The starting design is an antibody Fv modelled against SdhE, an FAD assembly factor from Betaproteobacteria.

Target sequence: MSITHQADPAKRARLRWRARRGLLENDLLITRFLDAHEEALSDDEVDAFSRLMDLSDNDLMDLLLARKEPDGELDLPQVHALLARMRAA

Starting design: VH: QITLKESGPTLVKPTQTLTLTCTFSGFSLSTSGMAVSWIRQPPGKALEWLALIWGGGNKENNPSLKSRLTVTKDTSKNQVVLTMTNMDPVDTATYYCARTYGSTGFDYWGQGTLVTVSS VL: DIQMTQSPSSLSTSVGDRVTITCRASQGISGFLAWYQQKPGKAPKLLIYEADNLQSGVASRFSGSGSGTDFTFTISSLQPEDVATYFCQQDTNEPFTFGQGTKLEIK

Folding the sequences together gives this model.
Amino acid sequence: MSITHQADPAKRARLRWRARRGLLENDLLITRFLDAHEEALSDDEVDAFSRLMDLSDNDLMDLLLARKEPDGELDLPQVHALLARMRAA
Amino acid sequence: QITLKESGPTLVKPTQTLTLTCTFSGFSLSTSGMAVSWIRQPPGKALEWLALIWGGGNKENNPSLKSRLTVTKDTSKNQVVLTMTNMDPVDTATYYCARTYGSTGFDYWGQGTLVTVSS
Amino acid sequence: DIQMTQSPSSLSTSVGDRVTITCRASQGISGFLAWYQQKPGKAPKLLIYEADNLQSGVASRFSGSGSGTDFTFTISSLQPEDVATYFCQQDTNEPFTFGQGTKLEIK
């Protein structure tokens, strides 16, 4: 039985801390999502989350607000699925 | 070349407000995930993290000092300012600014400035 | 707050010796720990991040290991320029907290 990333409280805390971006709108959306879902994220969803956190604040905001869709290297099933969940939160 | 430098008064009387400025170069707070922290070290004692601010304006303060600390920024000048109210002799310390980016800890530090609080 | 406790508080040893310093966290921090070197009158210098990653420009004689609550910092062969205070810092989340330091001297 493999141990998931989110089973570790320290890894959850680090993910939440490293997801802080400093742009209020992104931080509010991300915090609301993590408050509801962080313990249940699968490893694929953590990978997708980490990929989204690598984006600029403006690109991330456009994706979170559905102003654009993942393309290029982000055009992955787990990224699309996670983003749909983040938008619904 | 990444540098940070603290500036401000070196002597403050009890109850006065301390204002310190961190001026940095070689990076921008506008970079996503970039933050500048203030950290102090009383003589012969451990470092204590005080506060940080991101380029977007969000900030965090150490809860033990929360009501006394204000951190602000001027991204165009590459400056971050710490204001600490009601100074006391126990606040005598070397004050540092340092940057955080990604998962690297505090990778670049200023030289520090000693602030002495006495009457 | 996560308390960080270092051992020993001071250490005196010879050039060429292997140096080991330990750091314990009051709760699990996975691998989110940094090690710093501080010489008198100077700012801290980051040596190791995320427990075992050597910062760019840092000599290979420095290393770190550990996970969870127990961490080790090693200097494989002590050099004269390594005289300093060394301390750990948990890098999981705010408030970031530091160990009290280990003062390293040469006999």
């Amino acid at each position: 039985m493999s141990i998931t990333h989110q089973a570790d409280p320290a890894k959850r805390a680090r993910l939440r801390w490293r997801a802080r971006r400093g742009l209020l709108e992104n931080d509010l959306l991300i915090t609301r999502f993590l408050d509801a879902h962080e313990e249940a994220l699968s490893d694929d969803e953590v990978d997708a989350f980490s990929r989204l956190m690598d984006l600029s604040d403006n690109d991330l905001m456009d994706l979170l607000l559905a102003r654009k869709e993942p393309d290029g290297e982000l055009d992955l099933p787990q990224v699309h699925a996670l983003l749909a969940r983040m938008r619904a939160a | 070349q990444i540098t940070l430098k603290e500036s401000g008064p070196t002597l403050v009387k009890p109850t006065q407000t301390l204002t310190l400025t961190c001026t940095f170069s070689g990076f921008s707070l506008s970079t996503s995930g970039m933050a500048v922290s203030w950290i102090r070290q009383p003589p012969g004692k451990a470092l204590e993290w005080l506060a940080l601010i991101w380029g977007g304006g969000n900030k965090e303060n150490n809860p033990s000092l929360k009501s006394r600390l204000t951190v602000t920024k001027d991204t165009s000048k590459n400056q971050v300012v710490l204001t600490m109210t009601n100074m006391d002799p126990v606040d005598t310390a070397t004050y540092y600014c340092a940057r955080t980016y990604g998962s690297t800890g505090f990778d670049y530090w200023g030289q520090g400035t000693l602030v002495t609080v006495s009457s | 707050d996560i308390q960080m406790t270092q051992s020993p508080s001071s250490l005196s040893t010879s050039v060429g010796d292997r140096v080991t310093i330990t750091c314990r966290a009051s709760q699990g921090i996975s691998g989110f720990l940094a090690w710093y070197q501080q010489k008198p009158g100077k700012a801290p210098k980051l040596l190791i991040y995320e427990a075992d990653n050597l910062q760019s420009g840092v000599a290979s004689r420095f290393s770190g290991s550990g996970s969870g609550t127990d961490f080790t910092f090693t200097i494989s062969s002590l050099q004269p320029e390594d005289v300093a205070t060394y301390f750990c810092q948990q890098d999981t989340n705010e408030p970031f907290t530091f160990g009290q330091g280990t003062k390293l001297e040469i006999k």

All structures and outcomes here come from computation, and no affinity has been measured. Numbering is sequential along each chain. Binder residues are marked heavy or light, and all others belong to the target.

Light Glu50 and light Asp91 form salt bridges with Arg14. Light Phe32 lies against Ala10, Lys11 and Arg14, light Thr92 against Ala10, and light Phe96 against Trp17. Heavy Trp54 covers the target loop from Arg20 to Gly22, while heavy Glu60 pairs with Arg20. Hydrogen bonds join heavy Ser32 to Arg21 and heavy Asn58 to Asp27.

## Step 1

Problem: What happens to binding with heavy glycine 56 to arginine and light asparagine 93 to tryptophan?

Solution: Predicted binding deteriorates. The original residues only graze the target, and their bulky replacements yield no reliable pose to explain the loss.

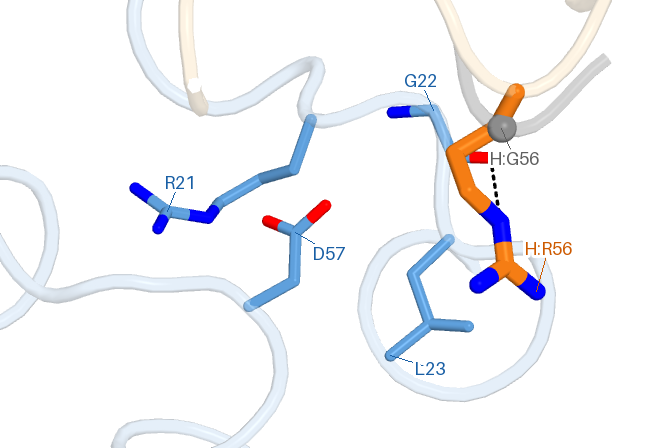
Heavy glycine 56 to arginine, old in gray and new in orange, with target Arg21, Gly22 and Leu23 in blue. Here and below, any dashes link polar atoms that lie close in one sampled model; only those that persist from model to model count as bonds in the text.

## Step 2

Problem: Do heavy asparagine 58 to methionine and light serine 30 to tyrosine cost affinity?

Solution: Yes, predicted affinity falls. The pose is uncertain, but methionine cannot reproduce asparagine's side-chain hydrogen bonding to Asp27, which may contribute.

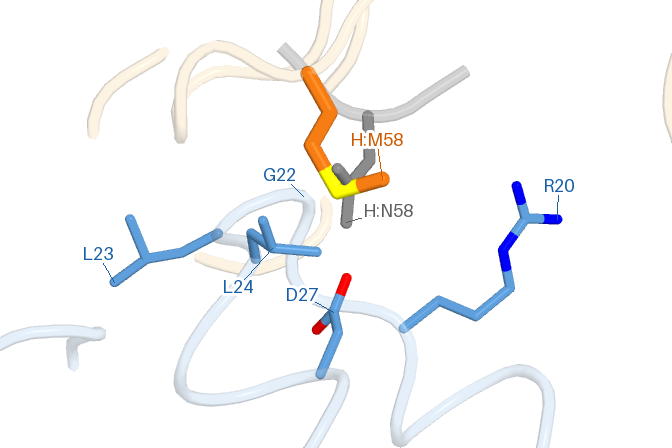
Heavy asparagine 58 to methionine, near Gly22 and Asp27.

## Step 3

Problem: Do heavy serine 32 to aspartate and light phenylalanine 32 to valine improve affinity?

Solution: No, computed affinity drops sharply, with no dependable pose. Aspartate might seem suited to Arg21, but valine probably covers less of Lys11 and Arg14 than the ring does.

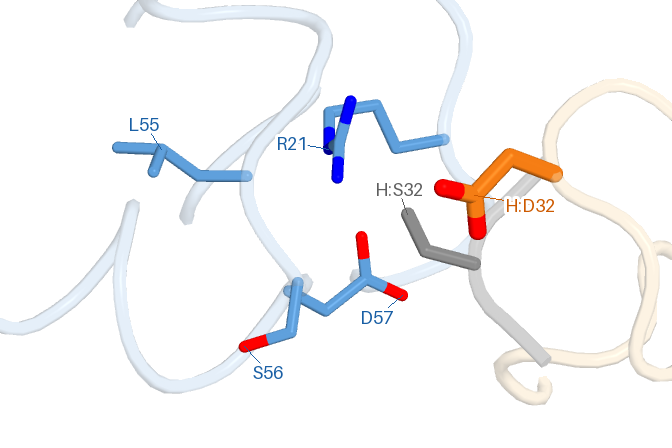
Heavy serine 32 to aspartate, near Arg21, Leu55 and Asp57.

## Step 4

Problem: Do heavy serine 103 to tryptophan and light glutamate 94 to proline strengthen or weaken the complex?

Solution: They strengthen the modelled complex, and this becomes the baseline. Where serine only brushes Arg14 and Arg18, tryptophan rests against both and makes a backbone hydrogen bond with Arg14. Proline turns glutamate's marginal contact with Trp17 into packing, joined by light Asn93. Both plausibly bury more of the target helix, and their contributions cannot be separated.

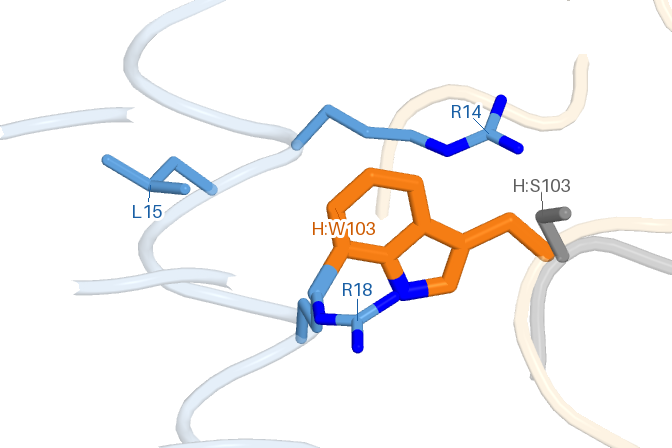
Heavy serine 103 to tryptophan, near Arg14 and Arg18.

## Step 5

Problem: How does binding shift, if at all, with heavy tryptophan 103 to tyrosine and light phenylalanine 32 to methionine?

Solution: It shifts far downward in the prediction. No clear pose emerges, but both original residues contact Arg14, so its surroundings may be disrupted.

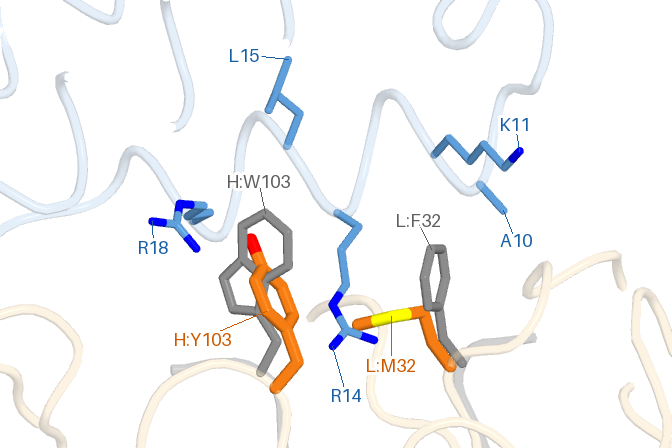
Heavy tryptophan 103 to tyrosine and light phenylalanine 32 to methionine, overlaid on the baseline pose near Lys11, Arg14 and Arg18.

## Step 6

Problem: What happens with light isoleucine 29 to tyrosine, light phenylalanine 32 to glutamate and light proline 94 to tryptophan?

Solution: Predicted binding deteriorates greatly, leaving the pose unresolved. Glutamate complements the charge of Lys11 and Arg14 but lacks phenylalanine's flat face, and tryptophan may not fit where proline meets Trp17.

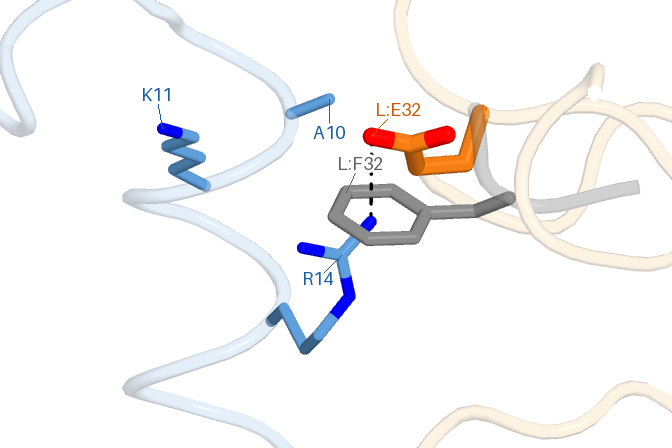
Light phenylalanine 32 to glutamate, near Ala10, Lys11 and Arg14.

## Step 7

Problem: Is affinity lost with heavy serine 32 to alanine, light threonine 92 to aspartate and light phenylalanine 96 to isoleucine?

Solution: Yes, a large loss is predicted. Without a trustworthy pose, the suspects are a missing hydroxyl, a charge beside nonpolar Ala10, and the loss of a ring against Trp17.

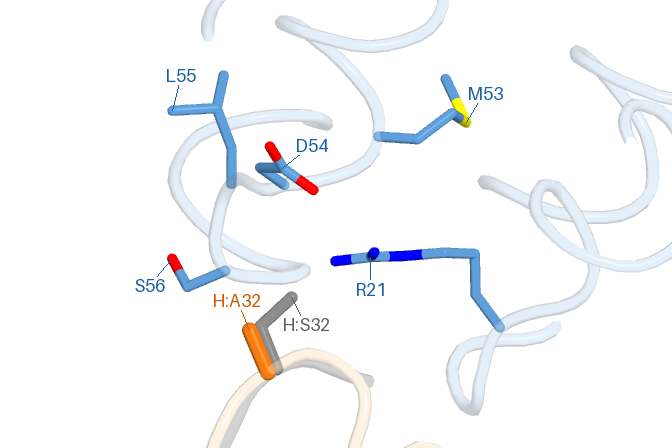
Heavy serine 32 to alanine, overlaid on the baseline pose near Arg21 and Leu55.

## Step 8

Problem: Does affinity improve with heavy glycine 57 to tyrosine, light phenylalanine 32 to arginine and light proline 94 to leucine?

Solution: No, predicted affinity drops steeply, and the binder cannot be placed reliably. Arginine may be repelled by Lys11 and Arg14, where phenylalanine packs.

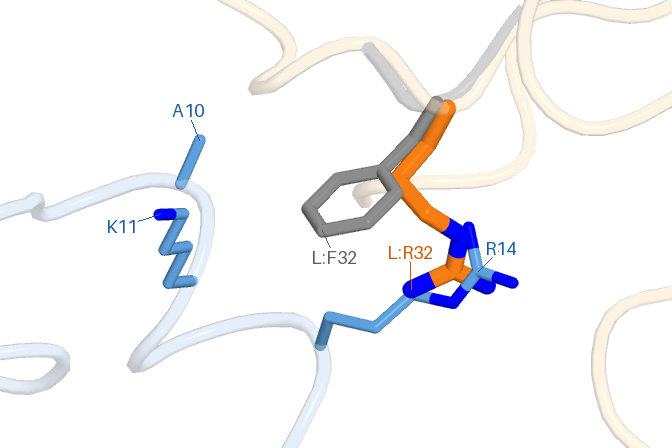
Light phenylalanine 32 to arginine, overlaid on the baseline pose near Lys11 and Arg14.

## Step 9

Problem: Do heavy tryptophan 54 to glutamate, light phenylalanine 32 to threonine and light threonine 92 to glutamate strengthen or weaken the complex?

Solution: They greatly weaken the modelled complex, whose pose is uncertain. The rings covering Lys11, Arg14, Trp17, Arg20 and Arg21 disappear, and negative charge apparently cannot compensate, even on this basic surface.

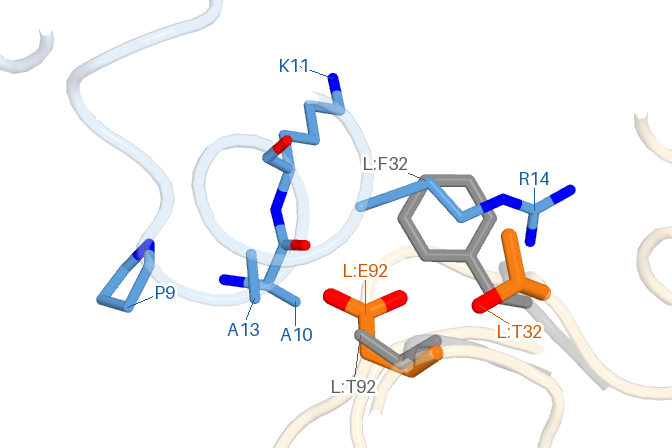
Light threonine 92 to glutamate and light phenylalanine 32 to threonine, overlaid on the baseline pose near Ala10 and Arg14.

## Step 10

Problem: How does binding respond to heavy glycine 56 to aspartate, heavy glutamate 60 to tyrosine and light isoleucine 29 to proline?

Solution: Predicted binding shifts far downward. Tyrosine cannot keep the Arg20 salt bridge, and the other substitutions may strain their loops, though no firm pose confirms this.

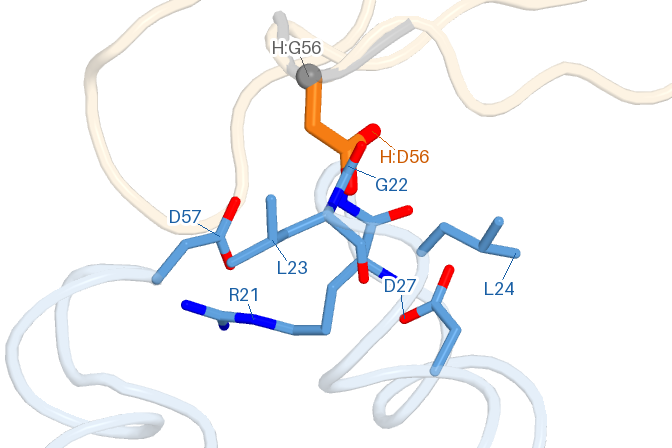
Heavy glycine 56 to aspartate, overlaid on the baseline pose near Gly22 and Leu23.

## Step 11

Problem: What happens when the binder carries heavy glutamate 60 to histidine and light isoleucine 29 to arginine?

Solution: Binding is expected to deteriorate. Histidine only skims Arg20, losing the salt bridge, and arginine finds no stable partner. The binder shifts, gaining contacts with Arg51 and Asp54 but losing others with Ala10, Trp17 and Asp27. The bridge may therefore help position it.

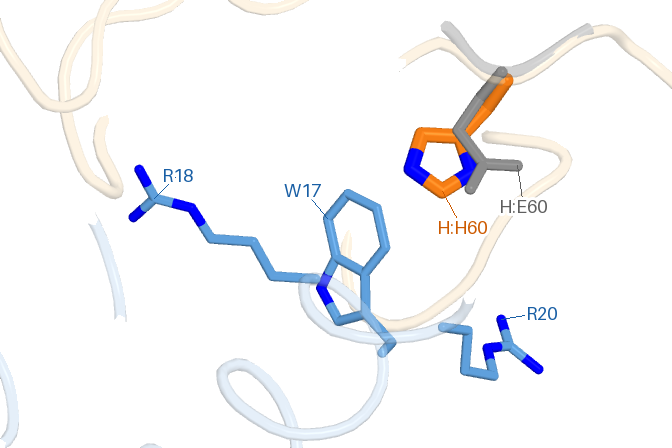
Heavy glutamate 60 to histidine near Trp17, Arg18 and Arg20, with the baseline overlaid on the new pose.

## Step 12

Problem: Do heavy alanine 35 to arginine and light threonine 92 to valine cost affinity?

Solution: No, predicted affinity rises, and both join the baseline. Valine sits against Ala13 and Arg14, whereas threonine meets Ala10, and trading a hydroxyl for a methyl plausibly suits this patch. Arginine just reaches Trp17, where alanine has no steady contact, and heavy Asn58 gains a hydrogen bond between its backbone and that of Gly22.

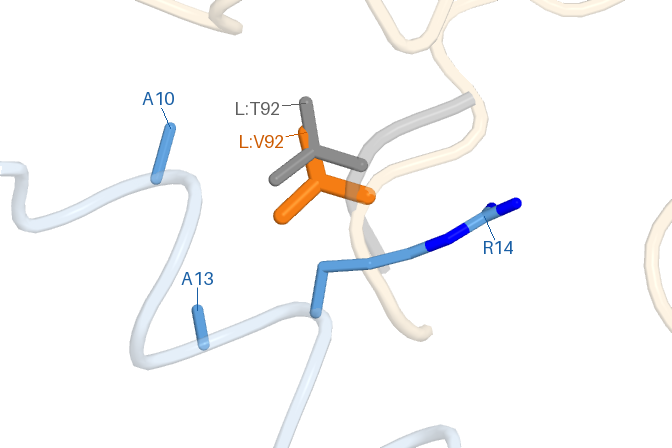
Light threonine 92 to valine, near Ala10, Ala13 and Arg14.

## Step 13

Problem: Do heavy glycine 57 to tyrosine and light phenylalanine 96 to tyrosine improve affinity?

Solution: No, computed affinity drops. Heavy Tyr57 still only grazes Gly22, and light Tyr96 trades packing on Trp17 for a hydrogen bond. Heavy Trp54 and heavy Asn58 lose their hold on Gly22, which may outweigh new bonds to the Arg20 backbone.

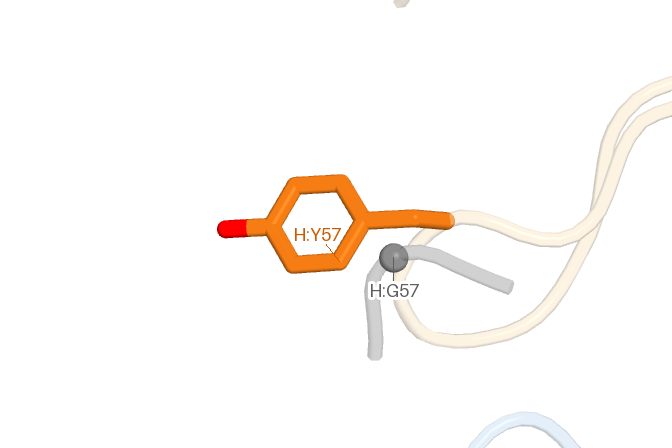
Heavy glycine 57 to tyrosine, with no target residue near enough to draw.

## Step 14

Problem: Do heavy glycine 57 to glutamate, heavy tryptophan 103 to isoleucine and light phenylalanine 32 to tyrosine strengthen or weaken the complex?

Solution: They strengthen it in the prediction, and all three enter the baseline. Unlike glycine, heavy Glu57 bonds backbone to backbone with Gly22 and leans on Leu24, which heavy Asn58 now also meets. Light Tyr32 preserves the ring against Lys11 and Arg14. Heavy Ile103 gives up tryptophan's packing and backbone bond, so gains around the target loop may offset that loss.

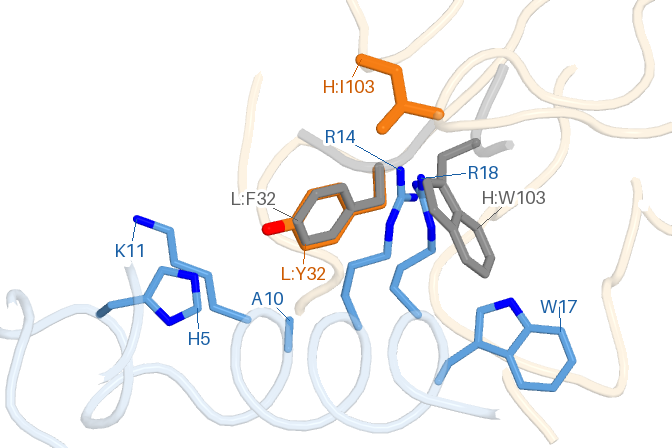
Light phenylalanine 32 to tyrosine and heavy tryptophan 103 to isoleucine, near Lys11, Arg14 and Arg18.

## Step 15

Problem: How does binding shift, if at all, with light glutamate 50 to aspartate and light aspartate 91 to serine?

Solution: Computed binding shifts sharply downward. Light Asp50 retains a salt bridge with Arg14, but light Ser91 offers only hydrogen bonds. Arg14 seems to prefer two acidic partners, although the shorter acid may also matter.

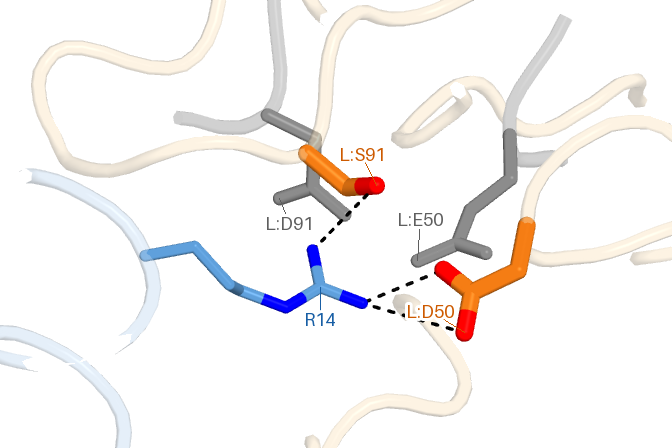
Light aspartate 91 to serine and light glutamate 50 to aspartate, around Arg14.

## Step 16

Problem: What happens to binding with heavy serine 32 to tyrosine and light asparagine 93 to arginine?

Solution: Predicted binding deteriorates greatly. Tyrosine exchanges serine's bond to the Leu55 backbone for one to the Arg18 backbone and presses against Arg21, Met53 and Asp54. Light Arg93 stays on Trp17. Heavy Glu57 and heavy Asn58 both lose Leu24, suggesting that added bulk displaces their loop.

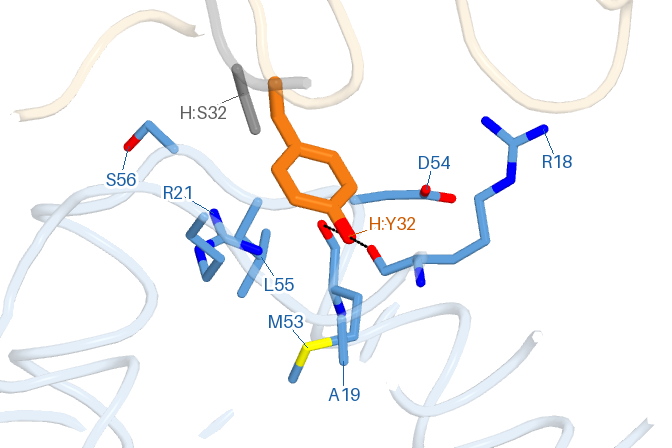
Heavy serine 32 to tyrosine, near Arg18, Arg21, Met53 and Asp54.

## Step 17

Problem: Is affinity lost with heavy tryptophan 54 to tyrosine and light phenylalanine 96 to tryptophan?

Solution: Yes, predicted affinity falls. Both new rings still meet Trp17, but the smaller heavy Tyr54 no longer covers Arg21, and heavy Glu60 loses its packing on Trp17. Either loss could contribute.

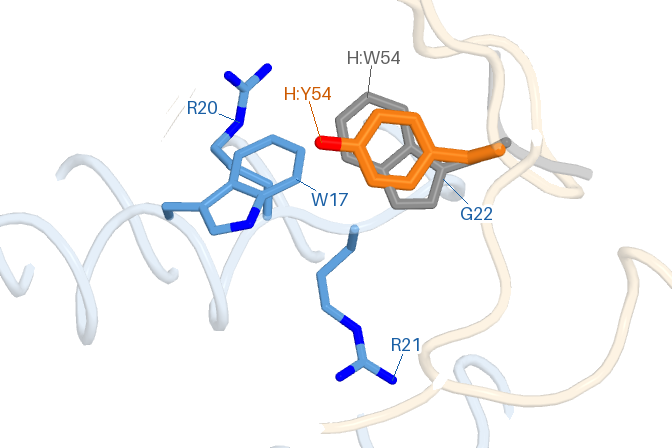
Heavy tryptophan 54 to tyrosine, near Trp17, Arg20, Arg21 and Gly22.

## What the target wants

The best design comes from step 14 and is predicted to bind far better than the start. It carries heavy Arg35, heavy Glu57, heavy Ile103, light Tyr32, light Val92 and light Pro94.

Final design: VH: QITLKESGPTLVKPTQTLTLTCTFSGFSLSTSGMRVSWIRQPPGKALEWLALIWGGENKENNPSLKSRLTVTKDTSKNQVVLTMTNMDPVDTATYYCARTYGITGFDYWGQGTLVTVSS VL: DIQMTQSPSSLSTSVGDRVTITCRASQGISGYLAWYQQKPGKAPKLLIYEADNLQSGVASRFSGSGSGTDFTFTISSLQPEDVATYFCQQDVNPPFTFGQGTKLEIK

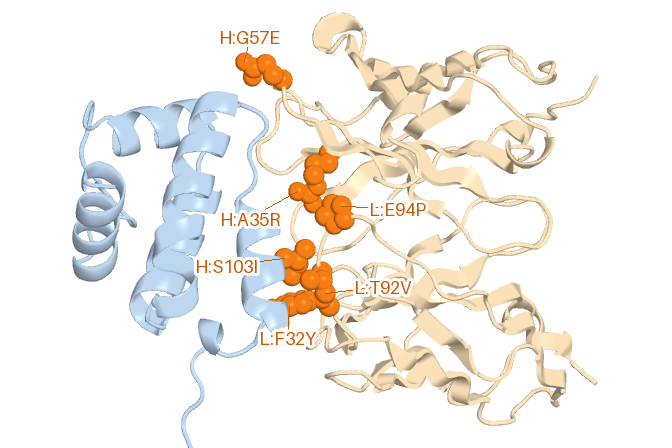
The final complex, with the target pale blue, the binder pale orange and side chains differing from the start as orange spheres.

Because substitutions come in groups, preferences at single positions are inferences. On the target helix, the predictions favor acids at light 50 and light 91 around Arg14, with an aromatic ring at light 32. They also favor compact nonpolar residues at light 92 and light 94, and phenylalanine at light 96 against Trp17. Along the target loop, they favor heavy Trp54 for breadth, heavy Glu60 for Arg20, a small heavy Ser32, and heavy Glu57 and heavy Asn58 against Gly22 and Leu24.

They disfavor trading rings for charges, removing salt bridges, and adding bulk that gains contacts at the expense of those with Gly22 and Leu24.